Side-chain changes in a minibinder for a lactose phosphotransferase system repressor

The target is the lactose phosphotransferase system repressor from Streptomyces.

Target sequence: MKAEERQHRILALARLSGRVEVSSLAADFRVAPETIRRDLNDLARGGLVRRNHGGAYPVESAGFETSLAQRETHHVEAKRRIAAATVRLLGEAETVFIDEGYTHRLIAEMLPADRNLTVVTASLPTAAAVAEASGATVLLLGGKVRGRTLATVGSWTSQMLSSFVIDLAILGANGISREAGLTTPDPVVADVKAQAIRSSHRRVLLGIHTKFGAQSFCRFAKIGDFETIITDTGLSAAEAHRYSLHGPDVIRV

Starting binder sequence: HMTKKEQVIAQLNDVFDKRNVLFPHVMEEQGGRMTPEQRAEFDRYSAEIMRLVEKLVRVFEEEAAQ

Predicted structure:
């Protein structure tokens, strides 16, 4: 295996698991530990990982678009915990809507391969991640691709989604506010999210603590539309309780 | 002259348009039941969409690694 191909795989593993260890990588790739150390040093020189003793973890800023993707990879460790907690809520769902965003892509990468899930999404990176996970069927919603987010939007996306009955919708928001509800900046994105809510039996909202109290231009939902909200421990227990008074169970991870 | 990203996005939008012609009619008027011919056509476009999606993701990943 060439060093470039091996380094690409190491970076993908680091992004999936949040951290890699020299000893584990050496065993997995059947190479000397020094070969892995050299690979991690090369990736670190490229700004893609940060070294620590015995391993490395991924750096914010690697992604599809440099400016917006960089902002979305802030708090990677918290997003990984949120994604893992969300997967545990699948229950009996056979059809799942998965929203766009970094945490949602992590969920797609964590889906159980042996469940034969059908995943509905407007996100091209999420669709690709599901397709690679095998055992899951992906239905990528129609519409026009937004180049900065790689998601489909427009009347065809919403119309297609309106024809489905979805067991579980997993959604994010740019702002989560007790006063303003769930908000996002772009009206056409808000339309897709609102339709996913109308088309689903169960709804889970996820977001890191920095989303709480924030507000954007377009409202697409109320707090009470969700059965569960999953966030990280950066949201205080007192604030989590205030949100739960609107209906959802609030899980801090 | 279009970039590689722009070319793939244009190809994706074209295939979406072709698949979209079938979908609202099937779901609204046929109860979600496609004829075997409609299902085969839908599946062909969906497979092509996924090939183009993987291509586009690789282009973005390659640019991020530079």
């Amino acid at each position: 295996m060439k060093a470039e191909e091996r380094q690409h795989r190491i970076l993908a593993l680091a992004r999936l698991s949040g951290r890699v260890e020299v000893s584990s990588l050496a065993a997995d790739f059947r190479v000397a530990p020094e070969t892995i150390r050299r690979d991690l040093n090369d990736l670190a020189r490229g700004g893609l990982v940060r070294r620590n003793h015995g391993g490395a973890y991924p750096v914010e800023s690697a992604g599809f678009e440099t400016s917006l993707a960089q902002r979305e990879t802030h708090h990677v460790e918290a997003k990984r915990r949120i994604a893992a907690a969300t997967v545990r809520l699948l229950g009996e769902a056979e059809t799942v809507f998965i929203d766009e965003g970094y945490t949602h892509r992590l969920i797609a990468e964590m889906l159980p391969a042996d469940r034969n899930l059908t995943v509905v999404t407007a996100s091209l990176p999420t669709a690709a991640a599901v397709a690679e996970a095998s055992g899951a069927t992906v239905l990528l919603l129609g519409g026009k691709v937004r180049g900065r987010t790689l998601a489909t939007v427009g009347s065809w996306t919403s119309q297609m989604l309106s024809s489905f009955v979805i067991d579980l919708a997993i959604l994010g928001a740019n702002g989560i506010s007790r006063e303003a509800g769930l908000t996002t900046p772009d009206p056409v994105v808000a339309d897709v999210k609102a339709q996913a809510i109308r088309s689903s039996h169960r709804r889970v909202l996820l977001g890191i603590h920095t989303k709480f109290g924030a507000q954007s231009f377009c409202r697409f939902a109320k707090i009470g539309d969700f059965e569960t909200i999953i966030t990280d421990t950066g949201l205080s227990a007192a604030e989590a309780h205030r949100y739960s008074l609107h209906g959802p169970d609030v899980i801090r991870v | 002259h279009m970039t590689k990203k722009e070319q793939v996005i244009a190809q994706l939008n074209d295939v979406f348009d072709k698949r979209n012609v079938l979908f609202p009619h099937v779901m609204e008027e046929q109860g979600g039941r496609m004829t075997p011919e409609q299902r085969a056509e839908f599946d062909r476009y969906s497979a092509e969409i996924m090939r183009l999606v993987e291509k586009l993701v690789r282009v973005f990943e390659e640019e991020a690694a530079q």

Every binding outcome here comes from a computed assessment of the interface, and the structures too are predicted rather than measured.

1. What does F16L do in the binder's first helix? Prediction: The change is predicted to strengthen binding. Phe16 lies against the target's Leu140, Gly142 and Thr152, while Leu16 keeps only Thr152, and the binder's Val57 now meets target Ala128. A smaller hydrophobic side chain may let the helices settle more comfortably. This variant becomes the parent, the best design so far, on which the next change is made.

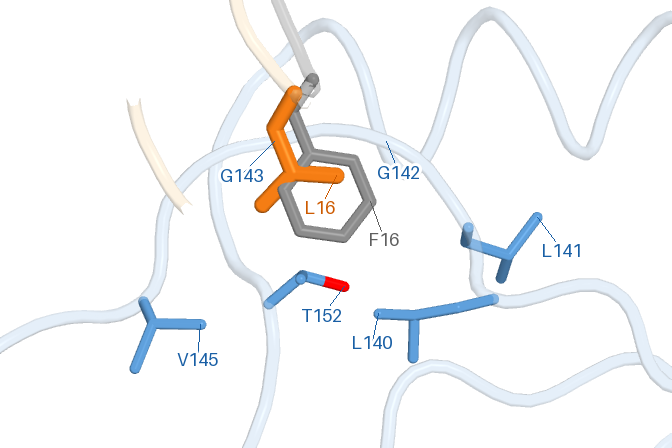
F16L, with the old side chain gray, the new one orange and target residues blue, including Leu140, Gly142 and Thr152. Each close-up shows one of several predicted models, with close polar atoms joined by dashes; the discussion ignores those that don't recur across predictions.

2. How does V53L, in the second helix, compare with the parent? Prediction: It underperforms badly in silico. Val53 rests on target Leu124, but with leucine the binder cannot be placed reliably. Both residues are hydrophobic, so the likely trouble is shape, with leucine too long for the space. Val53 stays.

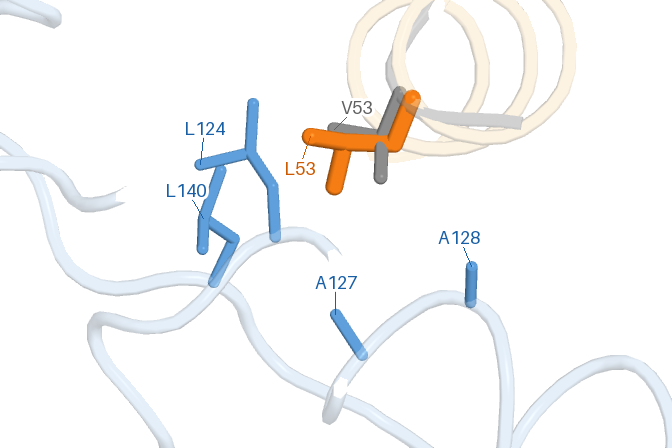
V53L overlaid on the parent's pose, near target Leu124, Ala127, Ala128 and Leu140.

3. What about the same substitution one turn along, V57L? Prediction: Predicted binding is improved. Position 57 trades target Ala128 for Pro125 and Leu150, suggesting that the longer side chain reaches a better hydrophobic patch. Elsewhere, binder Ile9 picks up target Val145, and binder Arg19 loses touch with target Met160. Leu57 is carried forward.

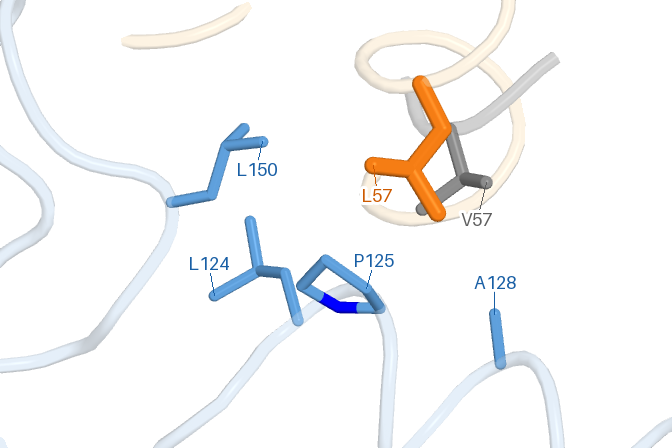
V57L among target Leu124, Pro125, Ala128 and Leu150.

4. What happens with F23L in the first helix? Prediction: Predicted binding is weaker. Phe23 spans the target's Met160 and Ser163, whereas leucine reaches only Met160. The broad ring probably covers this stretch of target helix more fully, and the parent keeps it.

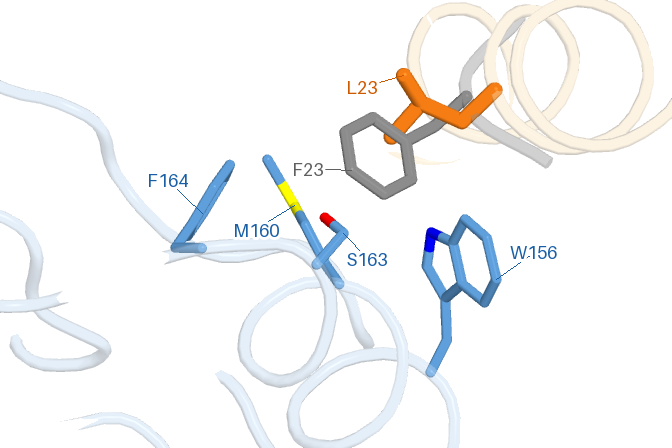
F23L beside target Trp156, Met160, Ser163 and Phe164.

5. How does L57D, which adds a negative charge to the second helix, fare? Prediction: It is predicted to diminish binding sharply. Leu57 sits against target Pro125 and Leu150, and the aspartate variant has no dependable bound arrangement. Neither nonpolar partner could repay a carboxylate for the water it must shed, which may explain the loss. The change is dropped.

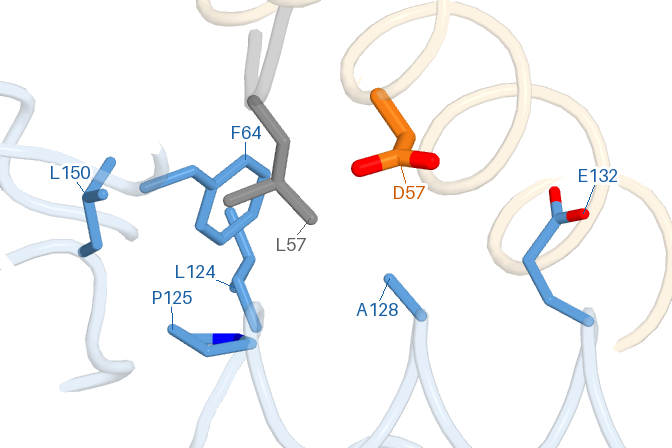
L57D with nearby target residues, including Leu124, Pro125, Ala128 and Leu150.

6. What follows from N13D, an amide-to-acid change in the first helix? Prediction: Predicted binding is greatly reduced. Asn13 lies along target Lys144 and hydrogen-bonds to the backbone of target Val145; with aspartate, the binder's placement becomes uncertain. Aspartate has nearly the same shape but lacks the amide's hydrogen-bond donor, and the nearby lysine's positive charge apparently does not compensate. Asn13 is retained.

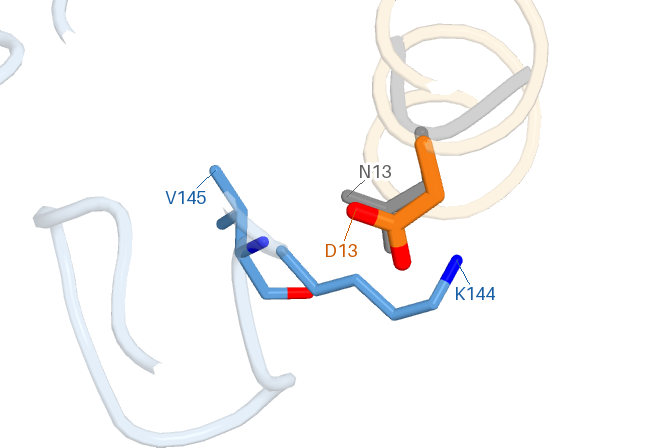
N13D superimposed on the parent's pose, next to target Lys144 and Val145.

7. What is the effect of V53A in the second helix? Prediction: This change is predicted to weaken binding. Alanine still touches target Leu124, and the binder's Leu56 and Leu57 gain contacts with target Leu150 and Leu124, respectively, so the contacts alone do not explain the result. Taken with V53L, it suggests a site that alanine underfills and leucine overfills. Valine remains.

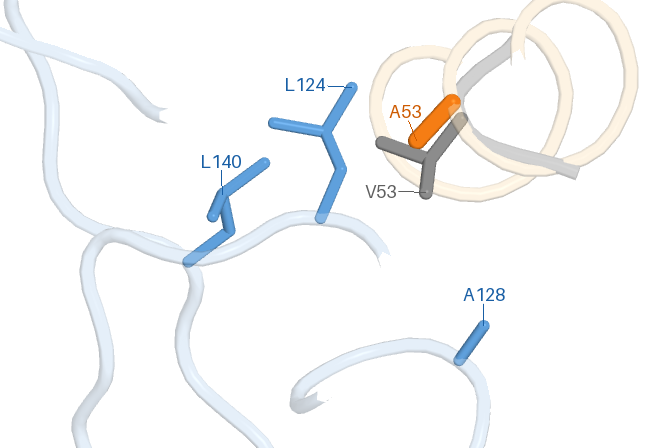
V53A facing target Leu124, Ala128 and Leu140.

8. How does the first helix respond to L16Q? Prediction: Predicted binding is much weaker. Leu16 leans on target Thr152, while glutamine yields no convincing model of the complex. Since phenylalanine and leucine both support an interface, the site probably needs a nonpolar residue and leaves a polar amide short of partners. The parent keeps Leu16.

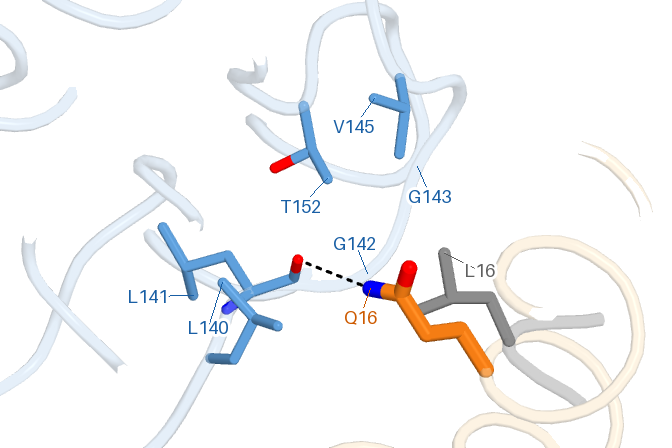
L16Q near target residues including Leu140, Gly142, Val145 and Thr152.

9. What does N13L, a polar-to-hydrophobic change in the first helix, bring? Prediction: The variant falls far below the parent in silico. Leucine's side chain cannot make Asn13's hydrogen bond to the target Val145 backbone, and no trustworthy binding mode emerges. With aspartate also faring poorly, the neutral amide itself seems to matter, and it stays.

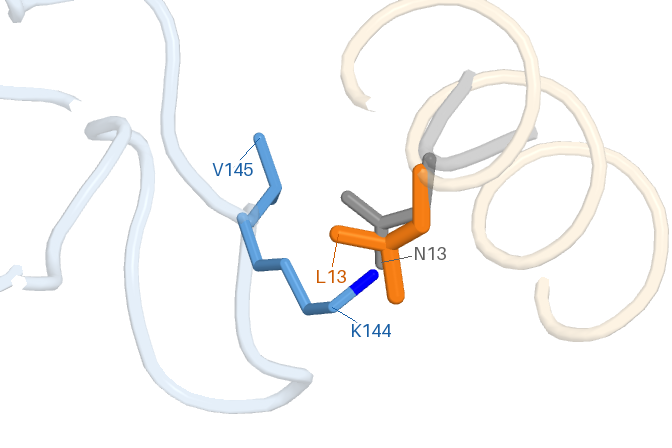
N13L laid over the parent's pose, with target Lys144 and Val145.

10. Where does I49K, in the second helix, rank? Prediction: It is predicted to weaken binding severely. Ile49 makes a hydrophobic contact with Leu140 on a target strand, and the lysine variant cannot be positioned with confidence. Burying a charged group against that leucine is probably costly. Ile49 is kept.

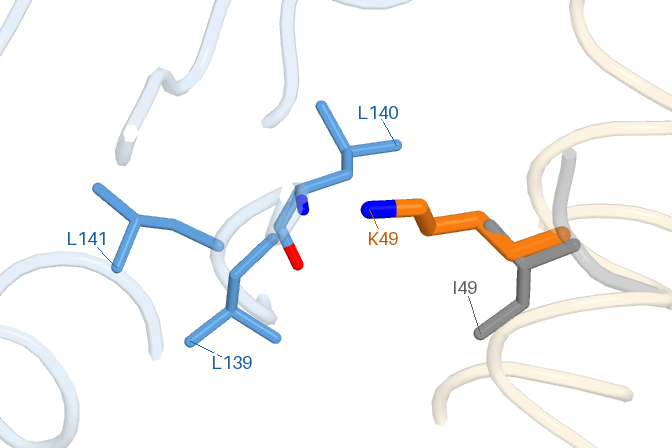
I49K overlaid on the parent's pose, alongside target Leu139, Leu140 and Leu141.

11. What comes of E61Q, near the end of the second helix? Prediction: Predicted binding is essentially unchanged. Neither glutamate nor glutamine makes a lasting contact with the target, so removing this charge seems to matter little to the interface. The parent continues with Glu61.

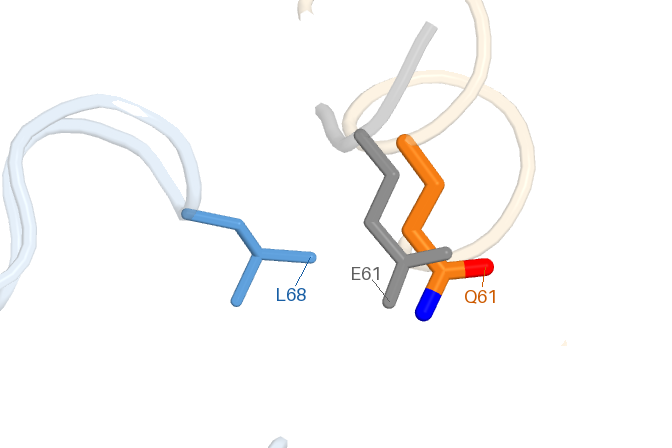
E61Q shown with target Leu68.

12. How does R19L in the first helix turn out? Prediction: It underperforms the parent by a wide margin in silico. Arg19 hydrogen-bonds to the backbone of target Leu140, and with leucine the complex has no reliable geometry. Leucine is shorter and has no side-chain donor, so the variant plausibly loses a polar anchor. Arg19 stays.

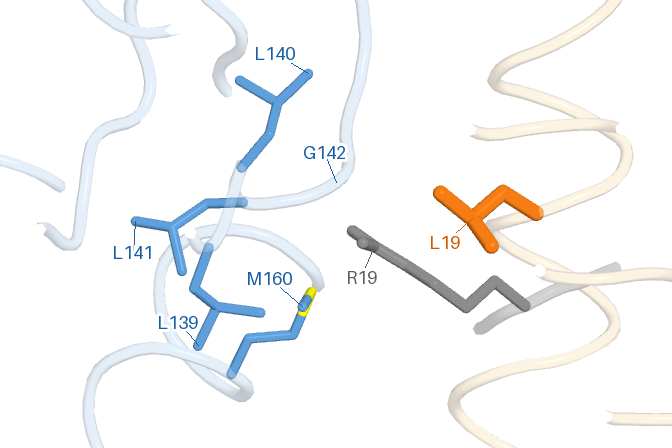
R19L beside target Leu139, Leu140, Leu141, Gly142 and Met160.

13. What does I9T do, early in the first helix? Prediction: Predicted binding is reduced. Ile9 nestles against target Val145, which threonine only grazes. Threonine branches in the same way but is smaller and more polar, and probably offers the valine too little hydrophobic surface. The change is not kept.

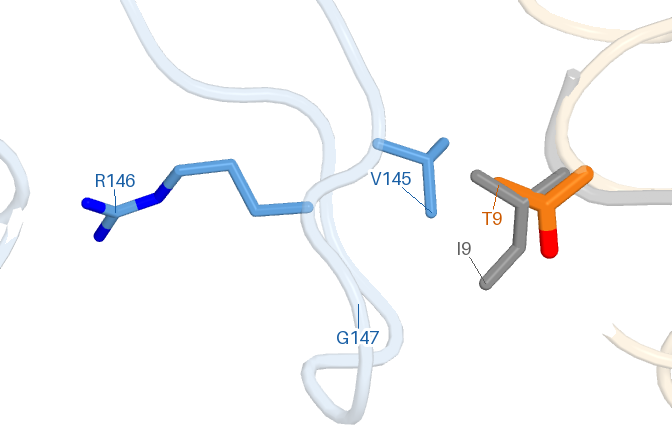
I9T near target Val145, Arg146 and Gly147.

14. What happens when F23D puts an acid in the first helix? Prediction: Binding is predicted to be far weaker. Phe23 covers target Met160 and Ser163, whereas the aspartate variant finds no well-defined fit. The drop is larger than with leucine, consistent with a site that favors a large nonpolar group and tolerates a small charged one poorly. Phe23 remains.

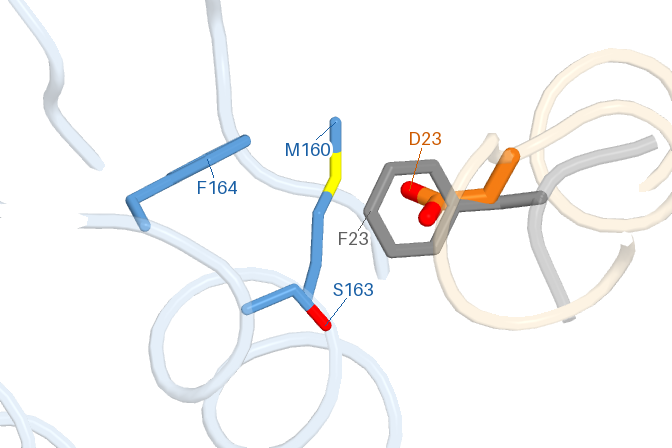
F23D superimposed on the parent's pose, by target Met160, Ser163 and Phe164.

15. How does N20M, also in the first helix, compare? Prediction: It is predicted to boost binding. Asn20 only brushes the target's Gly142, Gly143 and Trp156, while methionine settles against target Trp156 and Met160. Its long, flexible, nonpolar side chain seems to suit this helix face. The gain comes even though binder Met27 loses target Ser163 and binder Leu57 loses target Leu150. Met20 joins the parent.

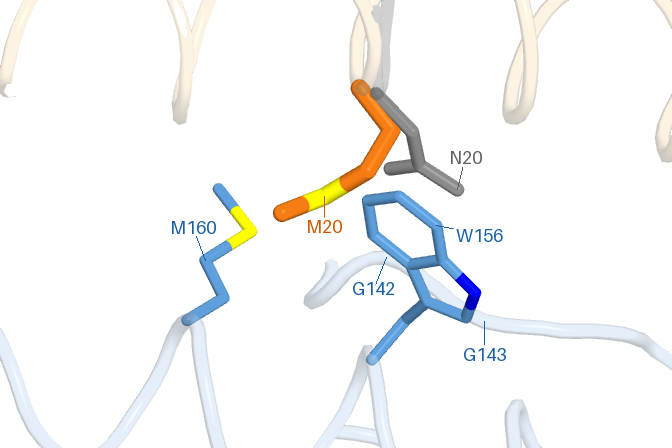
N20M with target Gly142, Gly143, Trp156 and Met160.

16. What is the result of L57W in the second helix? Prediction: Predicted binding is sharply reduced. Tryptophan keeps leucine's contact with target Pro125 and adds Ala128. The binder's Arg19 and Phe42 gain target Met160 and its Val53 gains target Ala128, while its Phe23 loses target Phe164. These mostly added contacts do not account for the drop; the bulky ring may push the binder into a poorer fit. Leu57 is retained.

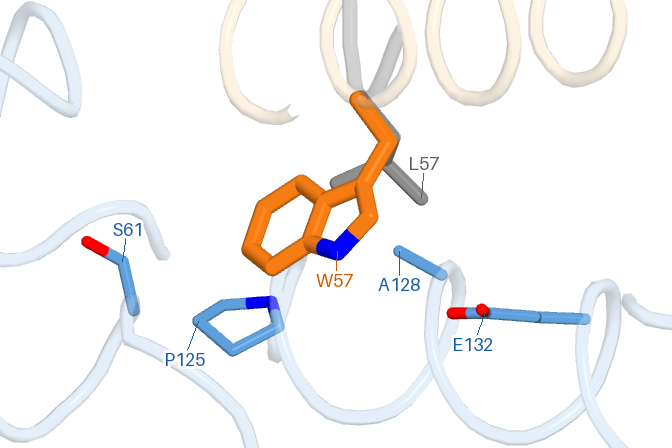
L57W, with the parent laid onto the variant's pose, near target Ser61, Pro125, Ala128 and Glu132.

17. How does P24L in the first helix fare? Prediction: The variant outperforms the parent in silico. Pro24 touches target Trp156, and leucine holds that contact while extending to target Gln159. Binder Asp17 also comes against Trp156, and binder Phe42 against target Met160. Leucine adds nonpolar surface and restores the backbone hydrogen-bond donor that proline lacks, which may steady the helix. The change is carried forward.

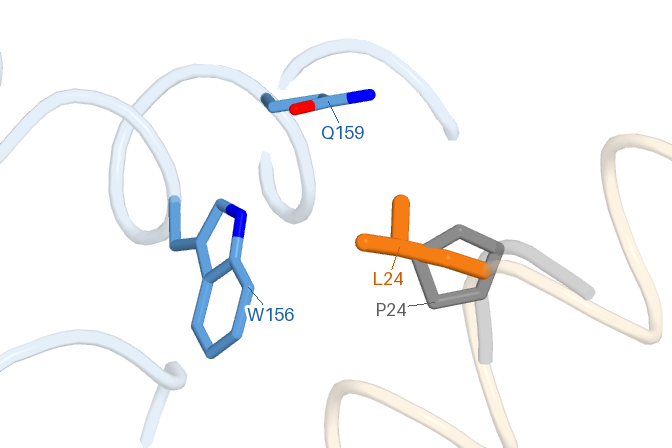
P24L next to target Trp156 and Gln159.

18. What does the charge reversal R19E do in the first helix? Prediction: It is predicted to diminish binding greatly. Arginine's hydrogen bond to the target Leu140 backbone disappears, and glutamate merely skims target Leu140 and Met160. Binder Asp17 and Phe42 lose their packing with target Trp156 and Met160, although binder Leu12 gains target Leu124 and binder Met20 gains target Gly142. As with R19L, the missing donor is the likely cause. Arg19 stays.

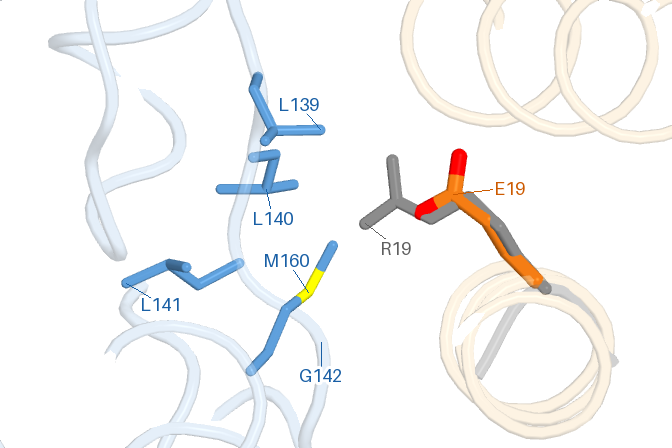
R19E among target Leu139, Leu140, Leu141, Gly142 and Met160.

The best design overall carries F16L, N20M, P24L and V57L, and its predicted binding is far stronger than the starting binder's, with a confidently modelled interface.

Final binder sequence: HMTKKEQVIAQLNDVLDKRMVLFLHVMEEQGGRMTPEQRAEFDRYSAEIMRLVEKLLRVFEEEAAQ

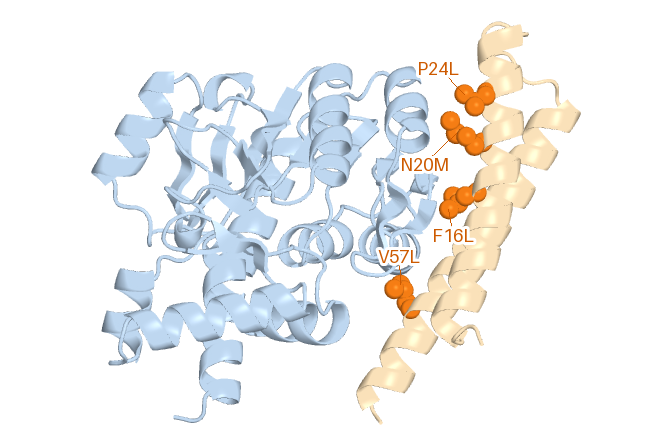
The whole final complex, with the target pale blue, the binder pale orange and the side chains that differ from the start as orange spheres.

What does this target want from a binder? The predictions favor a largely hydrophobic face held by hydrogen bonds to the target's backbone, from binder Asn13 to Val145 and from binder Arg19 to Leu140. On the first helix, they favor Ile9 against target Val145, leucine over phenylalanine at position 16, and sizable nonpolar residues, Met20, Phe23 and Leu24, along the target helix bearing Trp156 and Met160. On the second, they favor closely sized aliphatic residues: Ile49 on target Leu140, Val53 on target Leu124 and Leu57 on target Pro125.

The final model also shows a salt bridge from binder Asp17 to target Lys144, and packing by the binder's Leu12, Phe42, Met50, Leu56 and Phe60, though no variant tests these positions.

In the binder, the predictions argue against replacing Asn13 or Arg19, putting polar or charged residues at positions 9, 16, 23, 49 or 57, shrinking Phe23 or Val53, and adding bulk beyond valine at 53 or leucine at 57.